The starting design was a 63-residue helical minibinder directed at a MoaD/ThiS family protein from Candidatus Bathyarchaeota archaeon.

Target sequence: MVMKVKIKYGGLFSELTKKEGEELILDGESLNVSQLIAKLFNTYIDLAKFFENSPTKIFEYSMIFVNNKIVNPNEMSSTRLSGDDLVMFMPVVTGG

Starting binder sequence: PEELYEVLRESKGDQREALERVVKVIEKYGLESEIEEVVDIFDKNSKDLSKALEKVIVLLEAQ

Computed backbone of the complex, before any changes:
């Protein structure tokens, strides 16, 4: 069974991937958010370099949404992805 | 709607906190389908939080 997840890249993420979004095909295996991030780091060298291959750093500078719900850092390994899920990476600007 | 104007008045450049508060208001009123567009508005107006919030208010009041 082939499962697809839709990804949208906000600001910085669009710059580092050179995409506004994409569809990721999951070959019969369920992924969680942490594993998705690891796949993206393996695919996009500039993304991996910016965040130092650290999913924790992504959460320090951005918010992640799955199906319009915020994913907190402590939920990245327990938030599993299903077919037709939407994942949004949204960079947040710190005020100072 | 009144809660959104409170977010606008109280948020002073903390984009993360403002978006989290907006999402909570959206969930309270059952408008979760609008969150994707709300996130897009915040992303496209990342340099001007007040402008982003004003656009979100217009979007949600149209519902």
């Amino acid at each position: 069974m082939v499962m697809k997840v839709k990804i949208k890249y906000g600001g910085l993420f669009s710059e580092l991937t050179k995409k506004e979004g994409e569809e990721l095909i999951l070959d019969g295996e369920s992924l969680n958010v942490s594993q998705l991030i690891a796949k993206l780091f393996n695919t996009y060298i500039d993304l991996a370099k910016f965040f130092e291959n650290s999913p924790t750093k992504i959460f320090e500078y951005s918010m992640i949404f799955v199906n319009n719900k915020i994913v907190n850092p402590n939920e990245m390994s327990s938030t599993r992805l299903s077919g037709d899920d939407l994942v949004m990476f949204m960079p947040v600007v710190t005020g100072g | 709607p009144e809660e959104l104007y409170e977010v606008l008045r109280e948020s002073k450049g903390d984009q993360r906190e403002a978006l989290e508060r907006v999402v909570k208001v959206i969930e309270k009123y059952g408008l979760e389908s609008e969150i994707e567009e709300v996130v897009d508005i915040f992303d496209k107006n990342s340099k001007d939080l007040s402008k982003a919030l004003e656009k979100v208010i217009v979007l949600l009041e149209a519902q």

All structures and effects on binding described here came from computation, not experiment.

The binder sat with helices 2 and 3 against the target's strands and adjoining loops. Its Leu19, Val23, Ile35 and Val39 covered a hydrophobic patch formed by target Met63, Phe65, Ile70, Met88 and Met90. Around them, binder Gln15, Arg16 and Asp43 hydrogen-bonded to the target's backbone, and binder Glu36 formed a salt bridge with target Lys8.

## Variant 1

With p.Leu19Phe, the predicted hold on the target was looser. Leucine in helix 2 had rested on target Met63 and Phe65; phenylalanine kept both and reached Met90. However, binder Val23 shifted from target Ile70 to Phe65, suggesting that the larger ring disturbed the neighbouring fit.

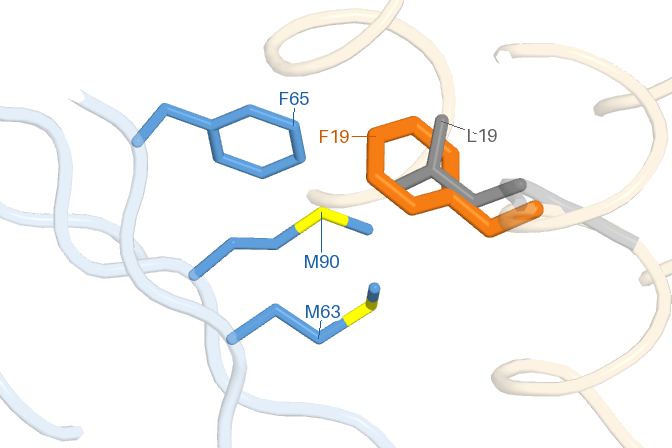
The p.Leu19Phe replacement, with the old side chain gray, the new one orange, and target Met63, Phe65 and Met90 blue. The close-ups each come from a single predicted structure, whose polar contacts are dashed; the text goes by what most predictions agree on, which may be fewer bonds.

## Variant 2

Swapping in p.Gln15Lys gave a stronger predicted binder, which became the parent sequence. Glutamine in helix 2 had hydrogen-bonded to the backbone of target Val93. Lysine instead lay against Val92 and Gly96 and bonded to the Gly96 backbone. Its long, positively charged side chain may have suited the target's C-terminal tail.

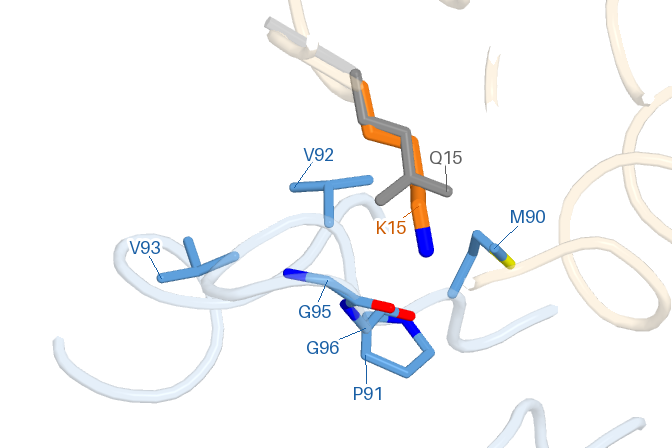
The p.Gln15Lys replacement beside target Val92, Val93 and Gly96.

## Variant 3

As a result of p.Leu19Gly + p.Asp43Phe, much predicted affinity was lost. Glycine all but abandoned leucine's contacts with target Met63 and Phe65. In helix 3, phenylalanine added contacts with target Tyr9, Phe89 and Pro91 but gave up aspartate's hydrogen bond to the Gly11 backbone. Either loss could have been responsible.

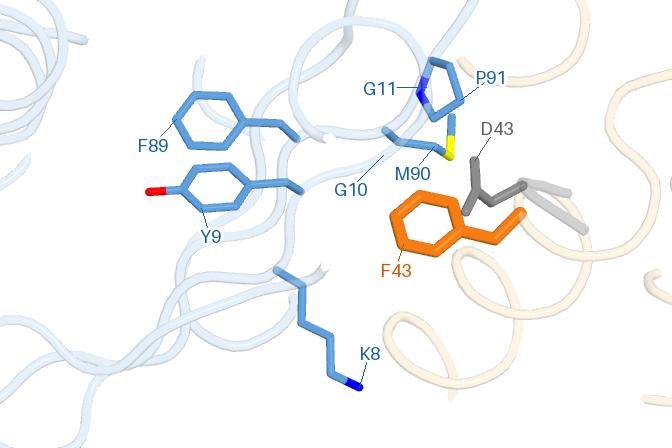
The p.Asp43Phe replacement among target Tyr9, Gly10, Gly11, Phe89, Met90 and Pro91.

## Variant 4

The replacement was p.Glu36Gly, and the modelled hold was far looser. Glutamate had paired with target Lys8 and leaned on Leu86 and Met88, whereas glycine only grazed the surface. Losing these interactions probably mattered, and glycine may also have destabilized helix 3.

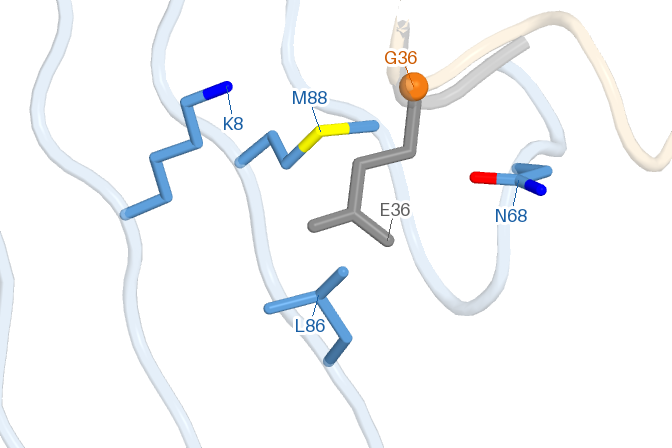
The p.Glu36Gly replacement facing target Lys8, Leu86 and Met88.

## Variant 5

With p.Ile35His + p.Phe42Met swapped in, the binder ended up far weaker in prediction. In helix 3, Ile35 had nestled against target Phe65 and Asn68, while Phe42 had only brushed Met90. The variant could not be placed reliably, so its contacts were unknown. Polar histidine may have fitted poorly against Phe65, but it was not tried alone.

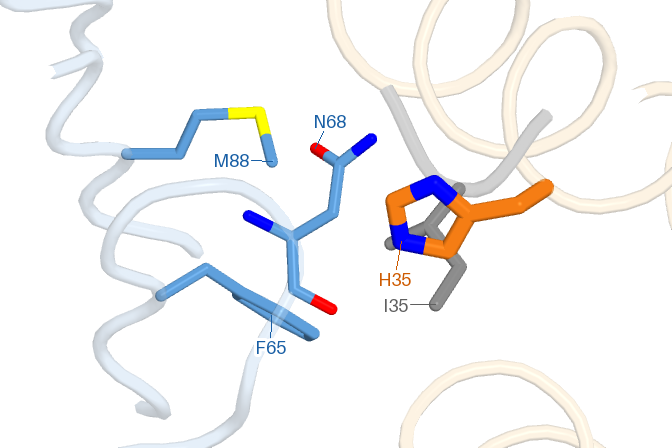
The p.Ile35His replacement, laid onto the parent's pose, near target Phe65, Asn68 and Met88.

## Variant 6

Through p.Pro1Met + p.Glu3Asp, predicted affinity was gained, and both replacements joined Lys15 in the parent sequence. Neither the N-terminal residue nor position 3 in helix 1 touched the target consistently, before or after. The contacts did not explain the gain, and neither replacement could be credited separately.

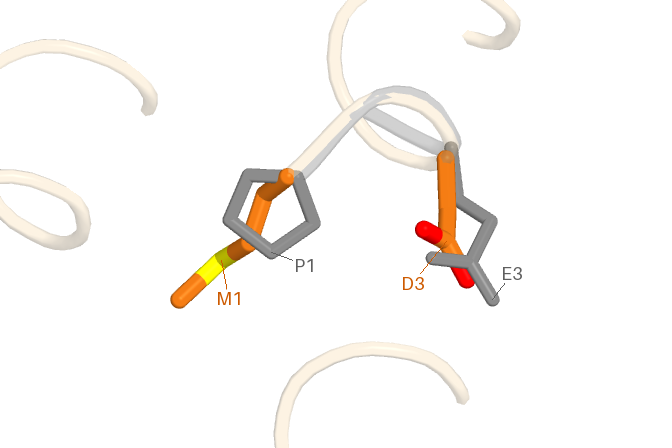
The p.Pro1Met + p.Glu3Asp replacements, with no target residue close enough to draw.

## Variant 7

The change p.Tyr5Arg + p.Ser33Asn left the predicted hold neither tighter nor looser, and was not kept. Position 5 in helix 1 had no lasting target contact with either side chain. Position 33 in helix 3 lost only a glancing touch on target Asn68.

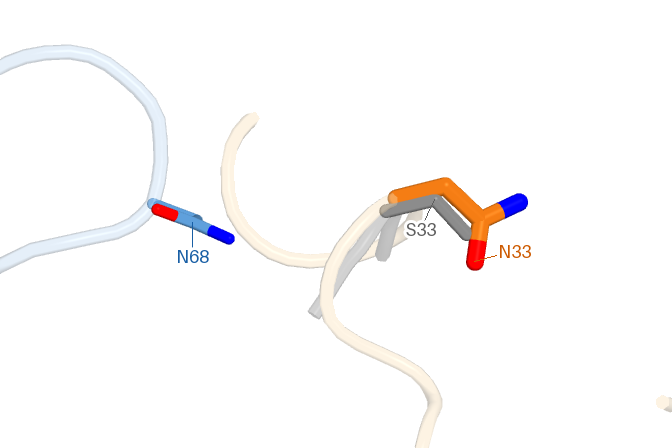
The p.Ser33Asn replacement near target Asn68.

## Variant 8

After swapping in p.Ser46Ala + p.Val58Ala, the design was predicted to bind much like the parent sequence, which was retained. Loop residue 46 lost a faint contact with target Thr94, and position 58 in helix 4 remained outside the interface.

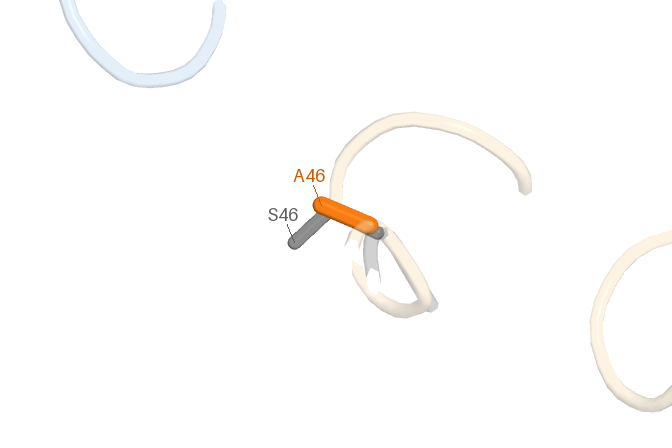
The p.Ser46Ala replacement, with no target residue within drawing distance.

## Variant 9

With p.Ser46Ala alone, predicted affinity was neither gained nor lost, and serine stayed. The marginal contact with target Thr94 again disappeared, apparently at no cost. This also implied that p.Val58Ala had been roughly neutral.

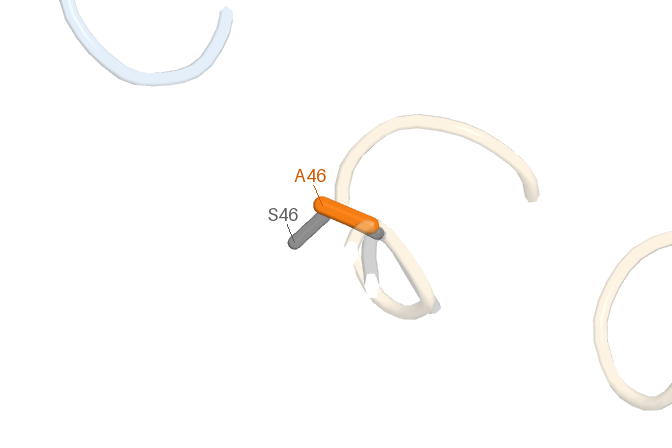
The p.Ser46Ala replacement alone, with no target residue near enough to show.

## Variant 10

Under p.Ser33Leu + p.Ile35Lys, the computed hold became far looser. Ser33 had scarcely met target Asn68, whereas Ile35 had pressed against Phe65 and Asn68. No dependable arrangement of the new complex emerged. As in variant 5, a polar residue facing Phe65 was the likelier cause, although the accompanying replacement could have contributed.

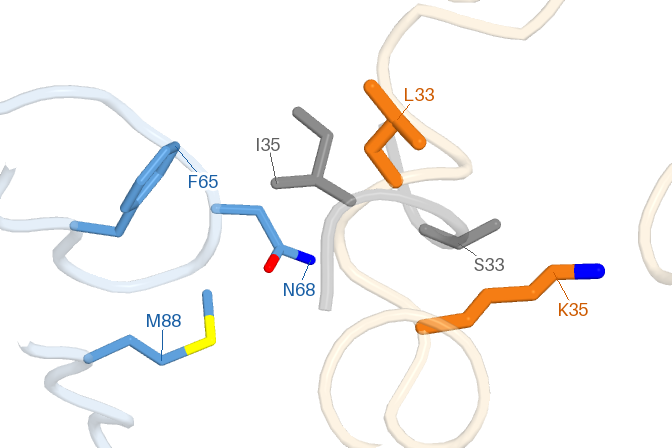
The p.Ser33Leu + p.Ile35Lys replacements, overlaid on the parent's pose, beside target Phe65, Asn68 and Met88.

## Variant 11

Introducing p.Leu19Arg + p.Glu20Leu produced a much weaker predicted binder. Position 20 in helix 2 still touched target Met63, but Arg19 left Met63 and Phe65 for Met90, Val92 and a hydrogen bond to the Pro91 backbone. Binder Glu36 also lost its salt bridge. The hydrophobic site probably accommodated a charge poorly.

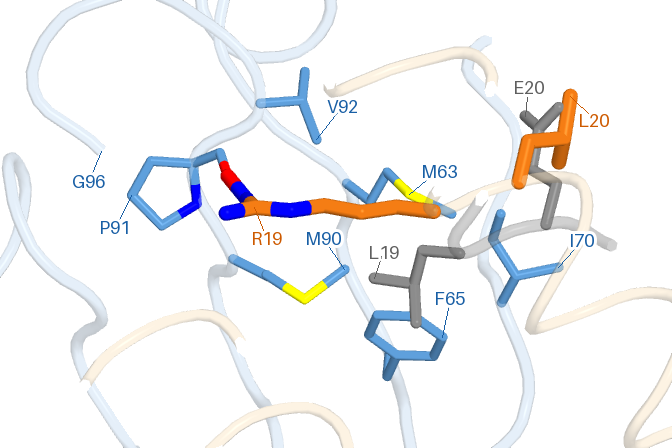
The p.Leu19Arg + p.Glu20Leu replacements with target Met63, Phe65, Met90, Pro91 and Val92.

## Variant 12

Following p.Lys15Tyr, expected affinity was about unchanged, so lysine was retained. Both side chains lay against target Val92, and lysine's earlier bond to Gly96 was absent from the current parent's model. Positive charge therefore seemed dispensable here, with reach to Val92 perhaps more important.

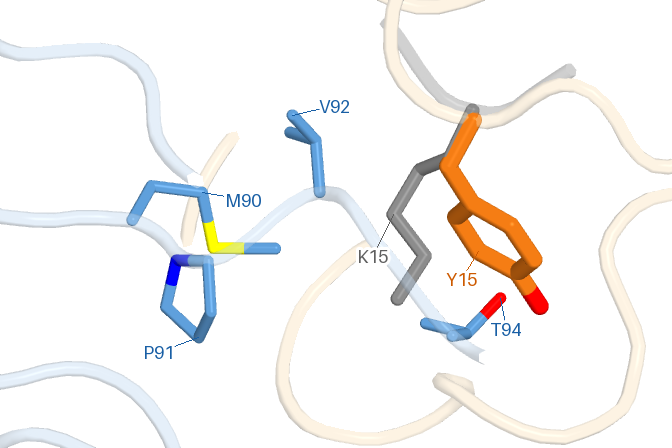
The p.Lys15Tyr replacement alongside target Pro91, Val92 and Thr94.

## Variant 13

The replacement p.Leu19Phe, now made in the updated parent sequence, left the predicted hold far looser. The ring again added target Met90 to leucine's Met63 and Phe65 contacts. Binder Lys15 gained a hydrogen bond to the target's Pro91 backbone, but binder Asp43 lost contact with Met90, consistent with crowding by the ring.

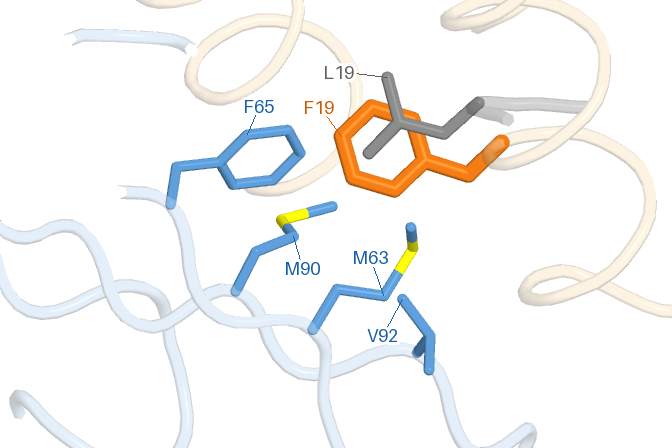
The p.Leu19Phe replacement amid target Met63, Phe65, Met90 and Val92.

## Variant 14

Swapping in p.Leu19Tyr made the binder far weaker in the model. Tyrosine met target Met90 and Val92 instead of Met63 and Phe65. Despite some new contacts, binder Arg16, Val23 and Asp43 parted from target Met63, Ile70 and Met90, respectively. The bulky ring apparently could not occupy leucine's site.

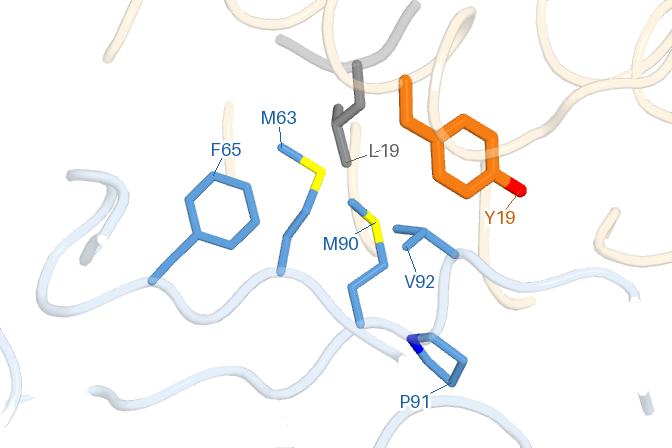
The p.Leu19Tyr replacement near target Met63, Phe65, Met90 and Val92.

## Variant 15

As a result of p.Val23Leu + p.Phe42Ser, predicted affinity fell sharply. Position 23 in helix 2 kept target Phe65 but exchanged Ile70 for Met63, while binder Leu19 moved from Phe65 to Met90. Serine, like phenylalanine, only skimmed target Met90. The longer Leu23 may have displaced its neighbour, or removing Phe42 may have weakened the binder's own core.

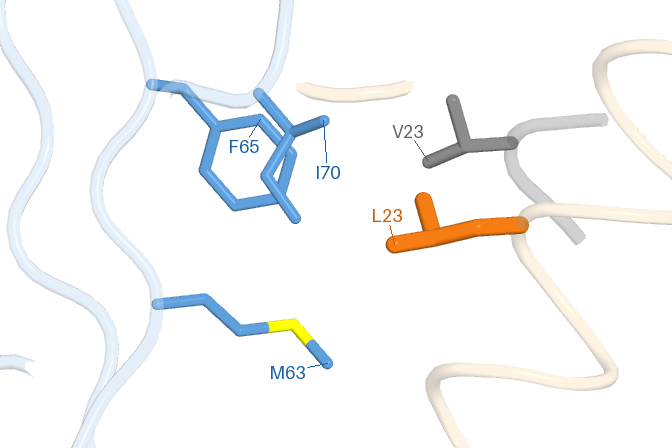
The p.Val23Leu replacement opposite target Met63, Phe65 and Ile70.

## Variant 16

The change was p.Ile35Pro + p.Val39Ile, and the predicted hold was much looser. Ile39 preserved valine's contacts with target Phe65, Met88 and Met90. Pro35 kept target Asn68 but lost Phe65, and the backbone of binder Glu32 no longer bonded to Asn68. Proline plausibly distorted helix 3, though its effect was not isolated.

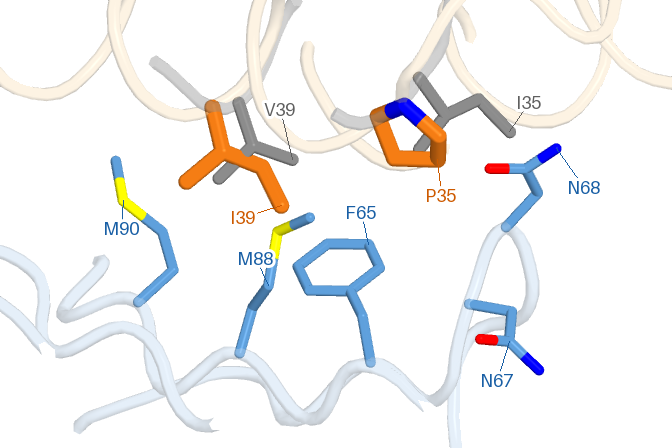
The p.Ile35Pro + p.Val39Ile replacements with target Phe65, Asn68, Met88 and Met90.

## Variant 17

With p.Glu36Asn + p.Phe42Tyr, a great deal of predicted affinity was lost. The shorter, neutral Asn36 kept target Met88 but lost Leu86, the Lys8 salt bridge and a backbone hydrogen bond to Asn68. Binder Leu19 and Val39 also left target Phe65. Tyr42 settled against target Met90 and binder Asp40 paired with Lys8, but these gains apparently did not compensate.

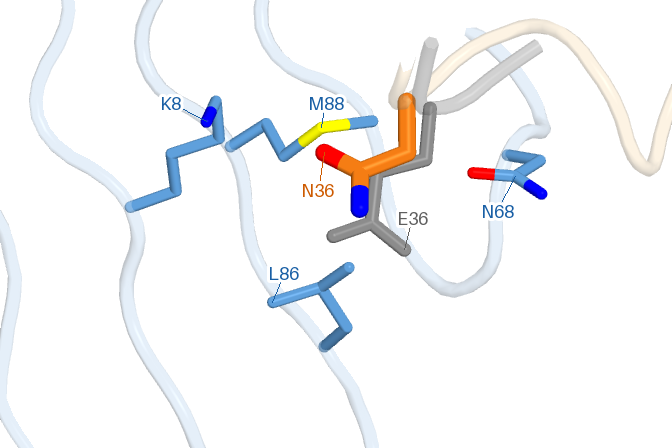
The p.Glu36Asn replacement beside target Lys8, Asn68, Leu86 and Met88.

## The final design and the target's preferences

The best design was variant 6, carrying p.Pro1Met + p.Glu3Asp + p.Gln15Lys. It was predicted to bind far better than the starting design, with a confidently modelled interface.

Final binder sequence: MEDLYEVLRESKGDKREALERVVKVIEKYGLESEIEEVVDIFDKNSKDLSKALEKVIVLLEAQ

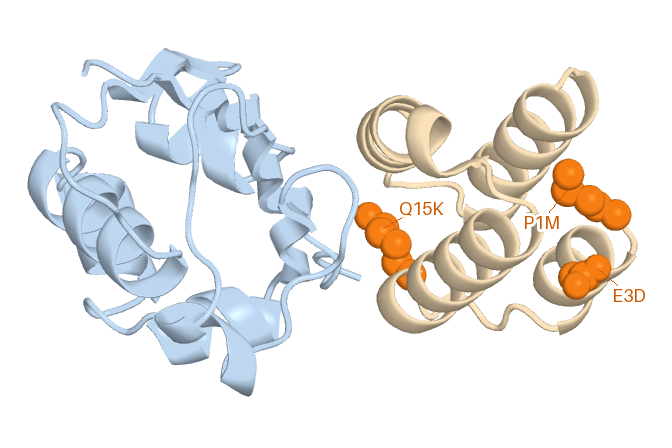
The final complex, with the target pale blue, the binder pale orange and side chains that differ from the start as orange spheres.

The predictions favored moderately sized aliphatic side chains over the target's hydrophobic patch: binder Leu19 on Met63 and Phe65, Val23 on Phe65 and Ile70, Ile35 on Phe65, and Val39 on Phe65, Met88 and Met90. Aromatic rings at position 19 were disfavored even as single replacements. Paired replacements gave less direct warnings against glycine or arginine at 19, leucine at 23, and histidine, lysine or proline at 35.

Around that centre, the predictions favored binder Glu36 facing target Lys8, and lysine or tyrosine at binder position 15 against target Val92. The best model also retained hydrogen bonds from binder Arg16 to the target's Phe59 and Glu60 backbone, from binder Asp43 to the Gly11 backbone, and from the binder's Glu32 backbone to Asn68, although none was tested separately. Binder Met1 and Asp3 were favored together for unexplained reasons, and every variant replacing binder Phe42 fared poorly, always alongside another change. Overall, the predictions favored preserving the aliphatic fit around target Phe65 and its polar anchors over adding bulk to reach more of the target.